Designing a nanobody against CHCHD7

This largely helical surface of human CHCHD7 mixes arginines and small polar groups with aromatic and aliphatic side chains. A binder has to cover the greasy parts while compensating the charged and polar ones for any water it displaces.

Target sequence: MPSVTQRLRDPDINPCLSESDASTRCLDENNYDRERCSTYFLRYKNCRRFWNSIVMQRRKNGVKPFMPTAAERDEILRAVGNMPY

Starting nanobody: EVQLVESGGGLVQPGRSLTLSCAASGFTFSSYAMGWYRQAPGKQRELVAAIYSGSTLYADSVKGRFTISRDNAKNSIYLQMNSLRPEDTALYYCAAPEYDWGTYFDSLGYDYWGQGTQVTVSS

Here is the predicted structure of the unmutated complex.
């Protein structure tokens, strides 16, 4: 059984790894002062909102996996043109 | 309005078992990833177990001893803790996200947290 860390670091499972890592790095560098890291948290939340909207669309249409793989997400972002988060 | 209420904590001797419950109200989380976290004094909050749909994840330190489960009819999740050790002593929190993210995620993705239930394992 893979560890929790391995599963959460799997790019096919977690669409927002970069945003999460940036948020964690900010906290580490600022002695866990969350107010200093609010911009990073906002980017993370926006990333999650965007991919949640895609997941909802795929659930409605019966497309699996509901969370797109890393490769599928790259194609979706390319089609959008501008970074949506 | 959304509330998560943990219960089932207590003082037990090493090697004993406890079952924690987390009841959700104000929102139905039947398909959402939910999790149990714990925080010992002076330590950061850490993931213990998470459940999404029928899949489960466990921290290495509890794998084989703890079991997370979900009862959608009661809008609740549970944590069966067997073979308890002193290092399991912590405040245990239930967590849920605001949205159905469609997968597991790190602690930053949880929006609702309970007040916690204390588990103390001591001889």
């Amino acid at each position: 059984m893979p560890s929790v860390t391995q599963r959460l670091r799997d790019p096919d499972i977690n669409p927002c790894l970069s945003e999460s890592d940036a948020s964690t790095r900010c906290l580490d560098e600022n002695n866990y002062d969350r107010e200093r890291c609010s911009t990073y948290f906002l980017r993370y939340k926006n990333c999650r909102r965007f991919w949640n909207s895609i997941v909802m669309q795929r659930r409605k249409n019966g497309v699996k996996p509901f969370m797109p793989t890393a490769a599928e997400r790259d194609e979706i972002l390319r089609a959008v043109g501008n970074m949506p988060y | 309005e959304v509330q998560l209420v943990e219960s089932g904590g207590g003082l037990v001797q090493p090697g004993r078992s406890l079952t924690l419950s987390c009841a959700a109200s104000g929102f139905t989380f039947s398909s959402y990833a939910m999790g149990w976290y714990r925080q010992a004094p002076g330590k950061q909050r850490e993931l213990v177990a998470a459940i999404y749909s029928g899949s489960t994840l466990y921290a290495d330190s509890v794998k084989g001893r703890f079991t997370i489960s979900r009862d959608n009819a009661k809008n609740s999740i549970y944590l069966q803790m067997n073979s308890l050790r002193p290092e399991d002593t912590a405040l245990y929190y239930c967590a849920a996200p605001e949205y159905d993210w469609g997968t597991y995620f790190d602690s930053l993705g949880y929006d609702y947290w309970g007040q916690g239930t204390q588990v103390t394992v001591s001889s």

All structures and binding changes here are computed predictions, not laboratory observations. Residues are numbered sequentially along each chain, not by an antibody scheme. Every swap is in the binder and is made on the incumbent, the best design so far.

1. With S107Y in CDR3, would the starting binder, which has no reliably modelled pose, hold the target more firmly? No, its predicted hold is about the same, and the swap is dropped. Tyr107 finds no lasting partner.

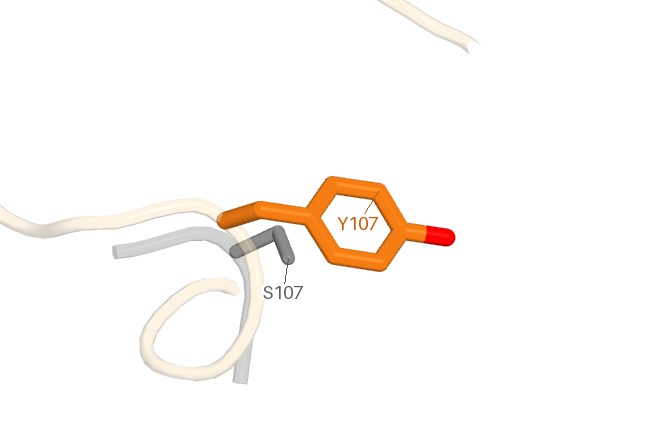
S107Y, with the old side chain gray and the new one orange; target residues, blue in close-ups, are too distant to appear. These views use one predicted model apiece and draw its polar contacts as dashes; some don't hold up in repeat predictions, and the text doesn't count them.

2. Would S55D in CDR2 with S107E, on the same unsettled start, be a gain or a loss? A predicted gain, making this the incumbent. Asp55 forms a salt bridge with target Arg7, while Glu107 has no stable contact. Acids plausibly suit this arginine-rich site, but neither swap can take sole credit.

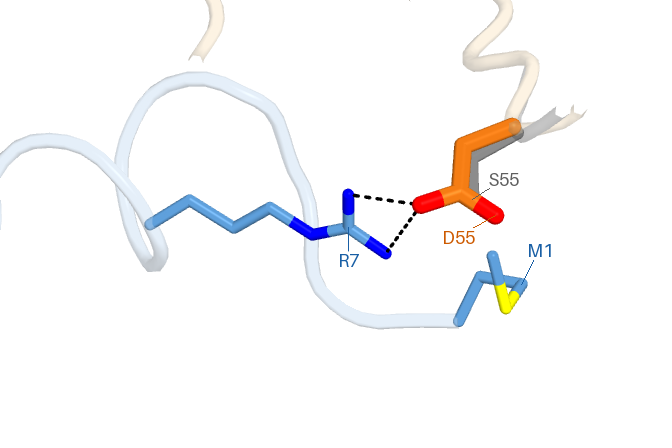
S55D near target Met1 and Arg7, with the old binder laid onto the new pose.

3. Should Y52H with D55S bind worse, given that Tyr52 has no regular partner and Asp55 pairs with target Arg7? No, predicted binding is about level, and the incumbent stays. Neither new residue engages the target, but binder Asp111 gains a salt bridge to target Lys45, perhaps offsetting the lost one.

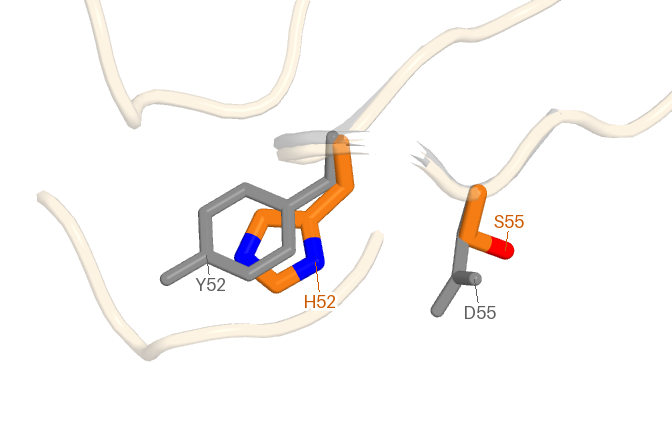
D55S and Y52H, old binder overlaid on the new pose, with no target residue in range.

4. Would W101Y tighten the hold, replacing a CDR3 indole that rests against target Pro15, Cys16, Arg48 and Met67? Yes, the modelled hold is firmer, and Tyr101 is kept. It trades Cys16 for target Asn52 and Val55. Binder Leu47 also meets target Val4, although binder Asp100 loses its bridge to target Arg59. The smaller ring may seat more easily in this pose.

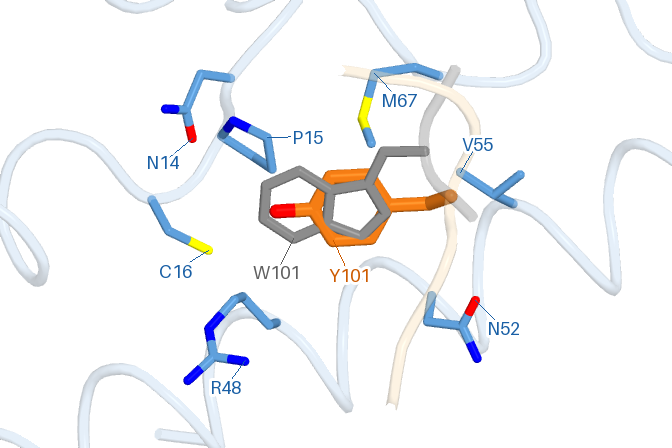
W101Y among target Pro15, Arg48, Asn52, Val55 and Met67.

5. Are A50T, D55S and Y101W together a gain or a loss, when Ala50 is unengaged, Asp55 holds target Arg7 and Tyr101 covers the patch around target Pro15? A large predicted loss, so all are dropped. Trp101 occupies the patch and Thr50 stays unengaged, but the Arg7 bridge goes, and binder Tyr99 and Leu108 leave target Lys45 and Leu27. These scattered losses may add up.

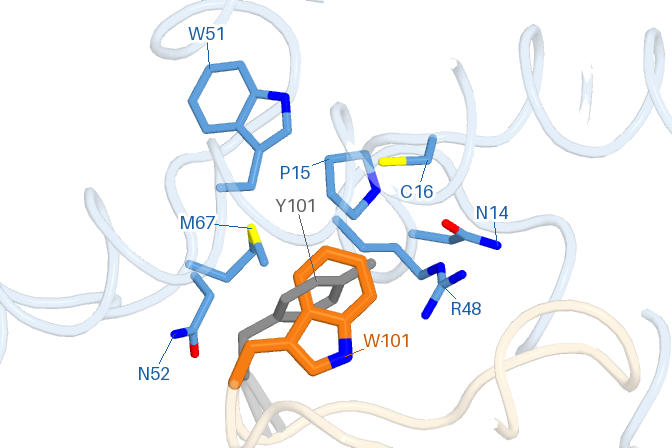
Y101W beside target Pro15, Cys16, Arg48, Asn52 and Met67.

6. Should D55S, Y101W and E107D bind worse, altering the same bridge and patch along with the partnerless Glu107? Yes, far worse in the prediction, and the incumbent stands. Trp101 still packs, but Ser55 and Asp107 hold nothing. Binder Tyr99, Phe105 and Asp106 lose packing against target Lys45, Arg48 and Tyr44, respectively, suggesting a poorly seated CDR3.

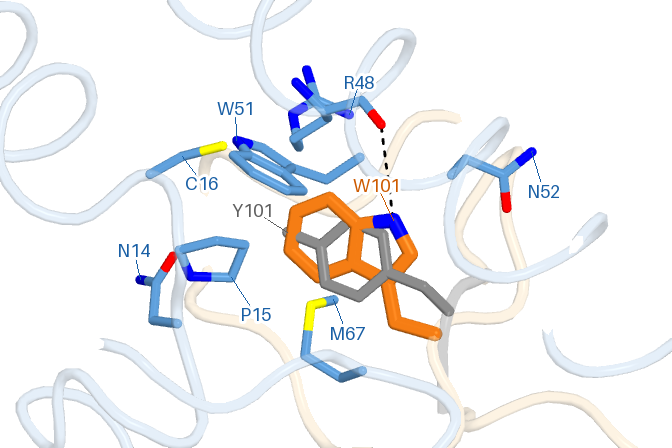
Y101W with target Pro15, Cys16, Arg48 and Met67.

7. Would Y101W with Y104F give a firmer hold, where Tyr101 covers its patch and Tyr104 only grazes target Arg7 and Leu8? Yes, a firmer one is predicted, and both carry forward. Trp101 regains target Cys16, Phe104 brushes Leu8, and binder Asp100 again pairs with target Arg59. Only Phe104 distinguishes this design from that of trial 2, so losing the hydroxyl seems to help here, though its sparse contacts do not show why.

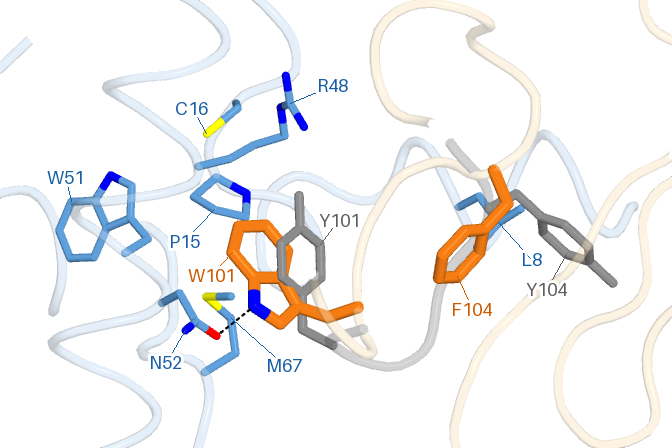
Y101W and Y104F near target Leu8, Pro15, Cys16 and Arg48, old binder overlaid on the new pose.

8. Would D55S, F104Y and D106T be a gain or a loss, given Asp55's bridge, Phe104's brush with target Leu8, and Asp106's hydrogen bonds to target Ser20 and Tyr44? A slight computed loss, and none is kept. Ser55 gives up the bridge and Thr106 the hydrogen bonds. In possible compensation, binder Tyr104 and Tyr52 settle against Leu8, and binder Glu107 pairs with target Arg34.

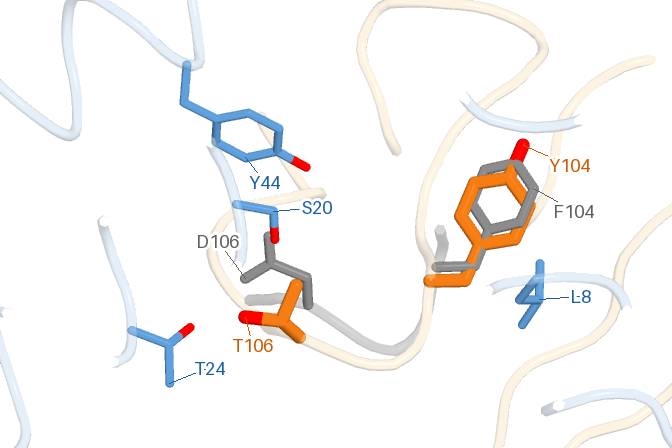
D106T and F104Y with target Leu8, Ser20, Thr24 and Tyr44.

9. Should W101Q bind worse, taking the indole off target Pro15, Cys16, Arg48 and Met67? Yes, it is predicted to bind far worse, so Trp101 stays. Gln101 lies against target Trp51, Asn52 and Met67, and binder Asp100 loses its bridge. A flexible amide probably cannot cover this patch as either aromatic ring does.

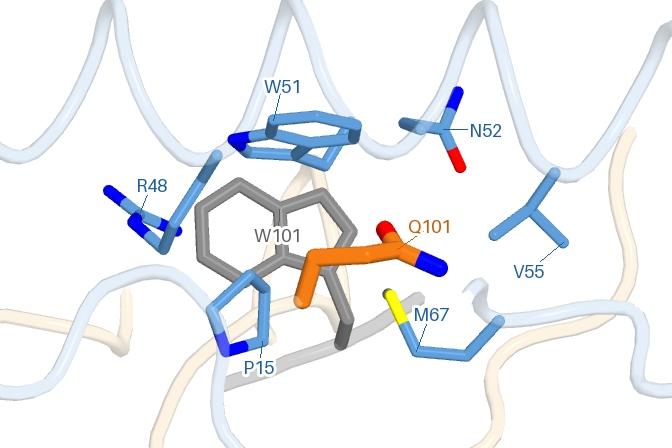
W101Q among target Pro15, Trp51, Asn52 and Met67, old binder overlaid on the new pose.

10. Would D55S, F104Y and D106E strengthen the hold, changing the partners of target Arg7, Leu8 and the Ser20/Tyr44 pair? No, the modelled hold is far weaker, and the incumbent remains. Ser55 is unengaged and Tyr104 only skims the surface. Glu106 hydrogen-bonds to target Asn14 and Tyr44 and pairs with Arg48, but the pose shifts, and binder Tyr99 and Trp101 lose some of their former packing. The longer acid may displace the loop.

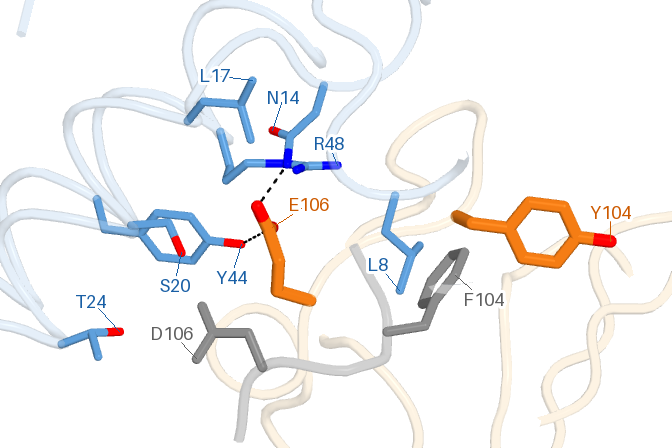
D106E and F104Y near target Leu8, Asn14, Ser20, Tyr44 and Arg48.

11. Are A96K, F104Y and Y110M a gain or a loss, when Ala96 and Tyr110 lack stable contacts and Phe104 just grazes target Leu8? A predicted gain, and all three are kept. In a shifted pose, Tyr104 nestles against target Asn14, Cys16, Tyr44 and Arg48 and hydrogen-bonds to the Cys16 backbone. Binder Thr103 adds hydrogen bonds to target Leu8 and Asn14. Lys96 and Met110 hold nothing themselves, yet they alone separate this design from that of trial 2, so one or both may reshape the loop.

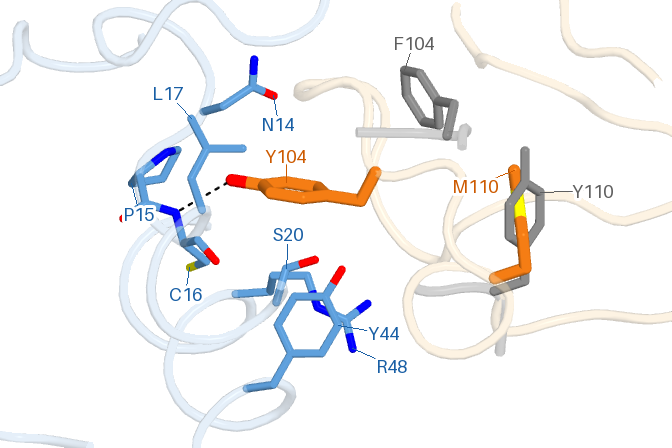
F104Y and Y110M with target Asn14, Cys16, Tyr44 and Arg48.

12. Should A50M, Y52S and D55S bind worse, when of the old residues only Asp55 grips the target, at Arg7? Yes, far worse by computation, and all are discarded. Met50 and Ser55 merely brush the target, and Ser52 has no partner. The pose moves and binder Trp101 loses target Trp51 and Asn52, suggesting that CDR2 helps position CDR3.

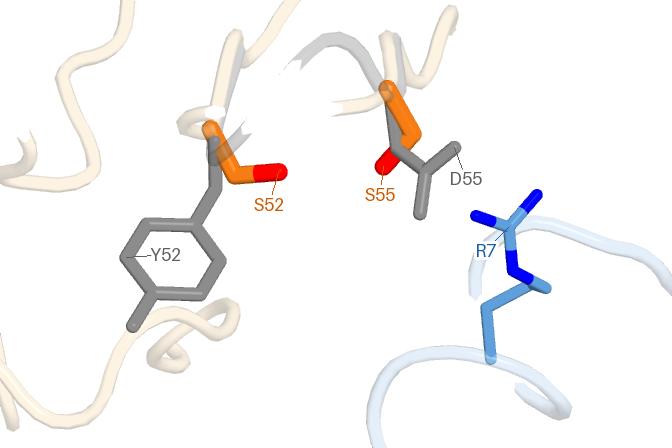
D55S and Y52S near target Arg7, old binder overlaid on the new pose.

13. Would D55S alone, replacing the partner of target Arg7, make the hold firmer? No, it is expected to be about as firm, and Asp55 stays. Ser55 makes no lasting contact, so the bridge appears dispensable here, perhaps because water serves both charges nearly as well.

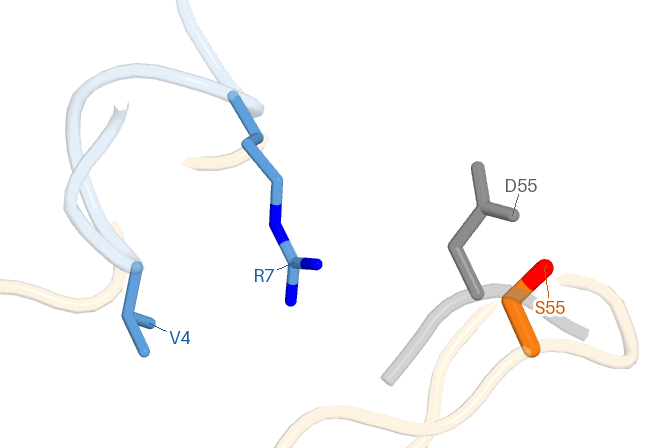
D55S beside target Val4 and Arg7.

14. Would Y52E with D55S be a gain or a loss, moving the acid from its bridge with target Arg7 to a position without contacts? A slight predicted loss, leaving the incumbent in place. Glu52 takes over the bridge and Ser55 hydrogen-bonds to Arg7, but target Leu8 loses packing from binder Leu57 and a hydrogen bond from binder Thr103. The Tyr52 ring may support those residues.

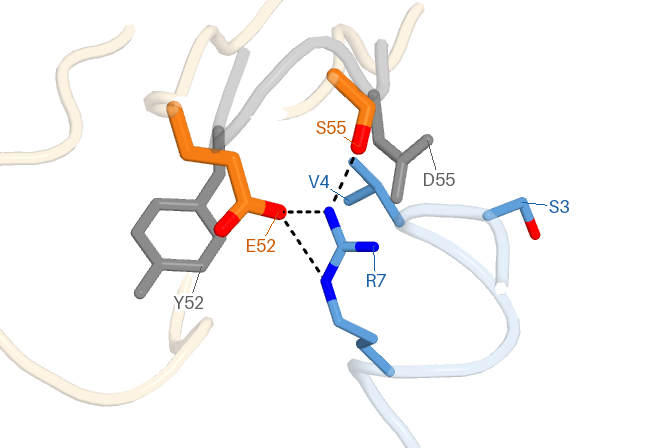
D55S and Y52E with target Ser3, Val4 and Arg7.

15. Should G102A bind worse, adding a methyl where glycine skims target Ile13 and Asn14? No, modelled binding is about the same, and Gly102 stays. Ala102 has no stable contact, binder Thr103 loses hydrogen bonds and binder Leu57 leaves target Leu8. A new backbone hydrogen bond from binder Gly109 to target Arg48 may balance this.

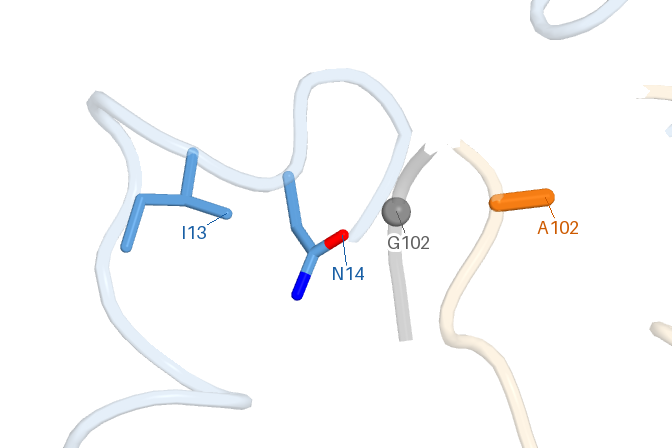
G102A beside target Ile13 and Asn14.

16. Would Y52S with D55S hold more firmly, replacing the unengaged Tyr52 and the partner of target Arg7? No, less firmly in the prediction, and both are dropped. Ser55 hydrogen-bonds to Arg7 and Ser52 holds nothing, while target Leu8 loses the same contacts as in trial 14. Since D55S alone changes little, the missing ring is the likely cause.

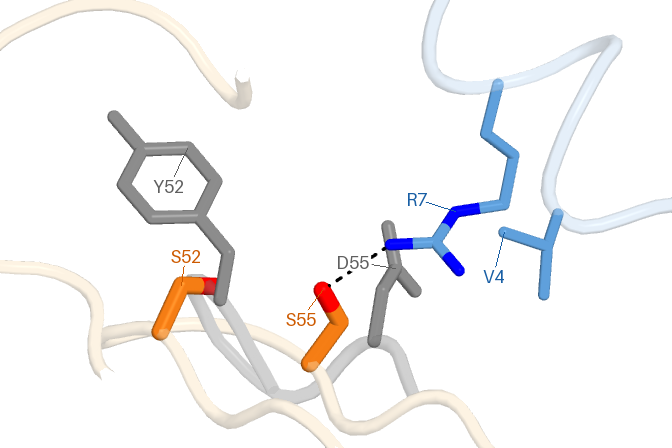
D55S and Y52S with target Val4 and Arg7.

The best design comes from trial 11. It carries S55D, A96K, S107E and Y110M and is predicted to bind far better than the start, with a confidently modelled interface.

Final nanobody: EVQLVESGGGLVQPGRSLTLSCAASGFTFSSYAMGWYRQAPGKQRELVAAIYSGDTLYADSVKGRFTISRDNAKNSIYLQMNSLRPEDTALYYCAKPEYDWGTYFDELGMDYWGQGTQVTVSS

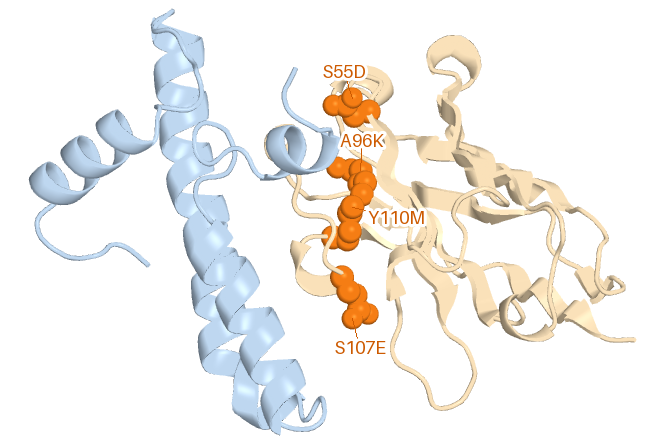
The final complex, target pale blue and binder pale orange, with side chains that differ from the start as orange spheres.

The predictions favor an interface carried by CDR3, with aromatic rings at its center. Binder Tyr99 lies against target Arg48, Arg49 and Asn52, tryptophan or tyrosine at 101 covers target Pro15 and Met67, and Tyr104 reaches the target's Cys16 backbone when the pose allows. Short polar side chains at binder 103 and 106 supply hydrogen bonds, while binder Leu57, Phe105 and Leu108 add nonpolar packing.

Around this core, binder acids at 55, 100, 107 and 111 meet target Arg7, Arg59, Arg34 and Arg48, though the first pair matters little alone. The predictions also favor keeping Lys96 and Met110 together, and a ring at binder 52, despite their lack of direct contacts. They argue against glutamine at 101, serine at 52 and, less certainly because other swaps came along, replacing Asp106. A new salt bridge appears to be a poor trade for disturbed packing.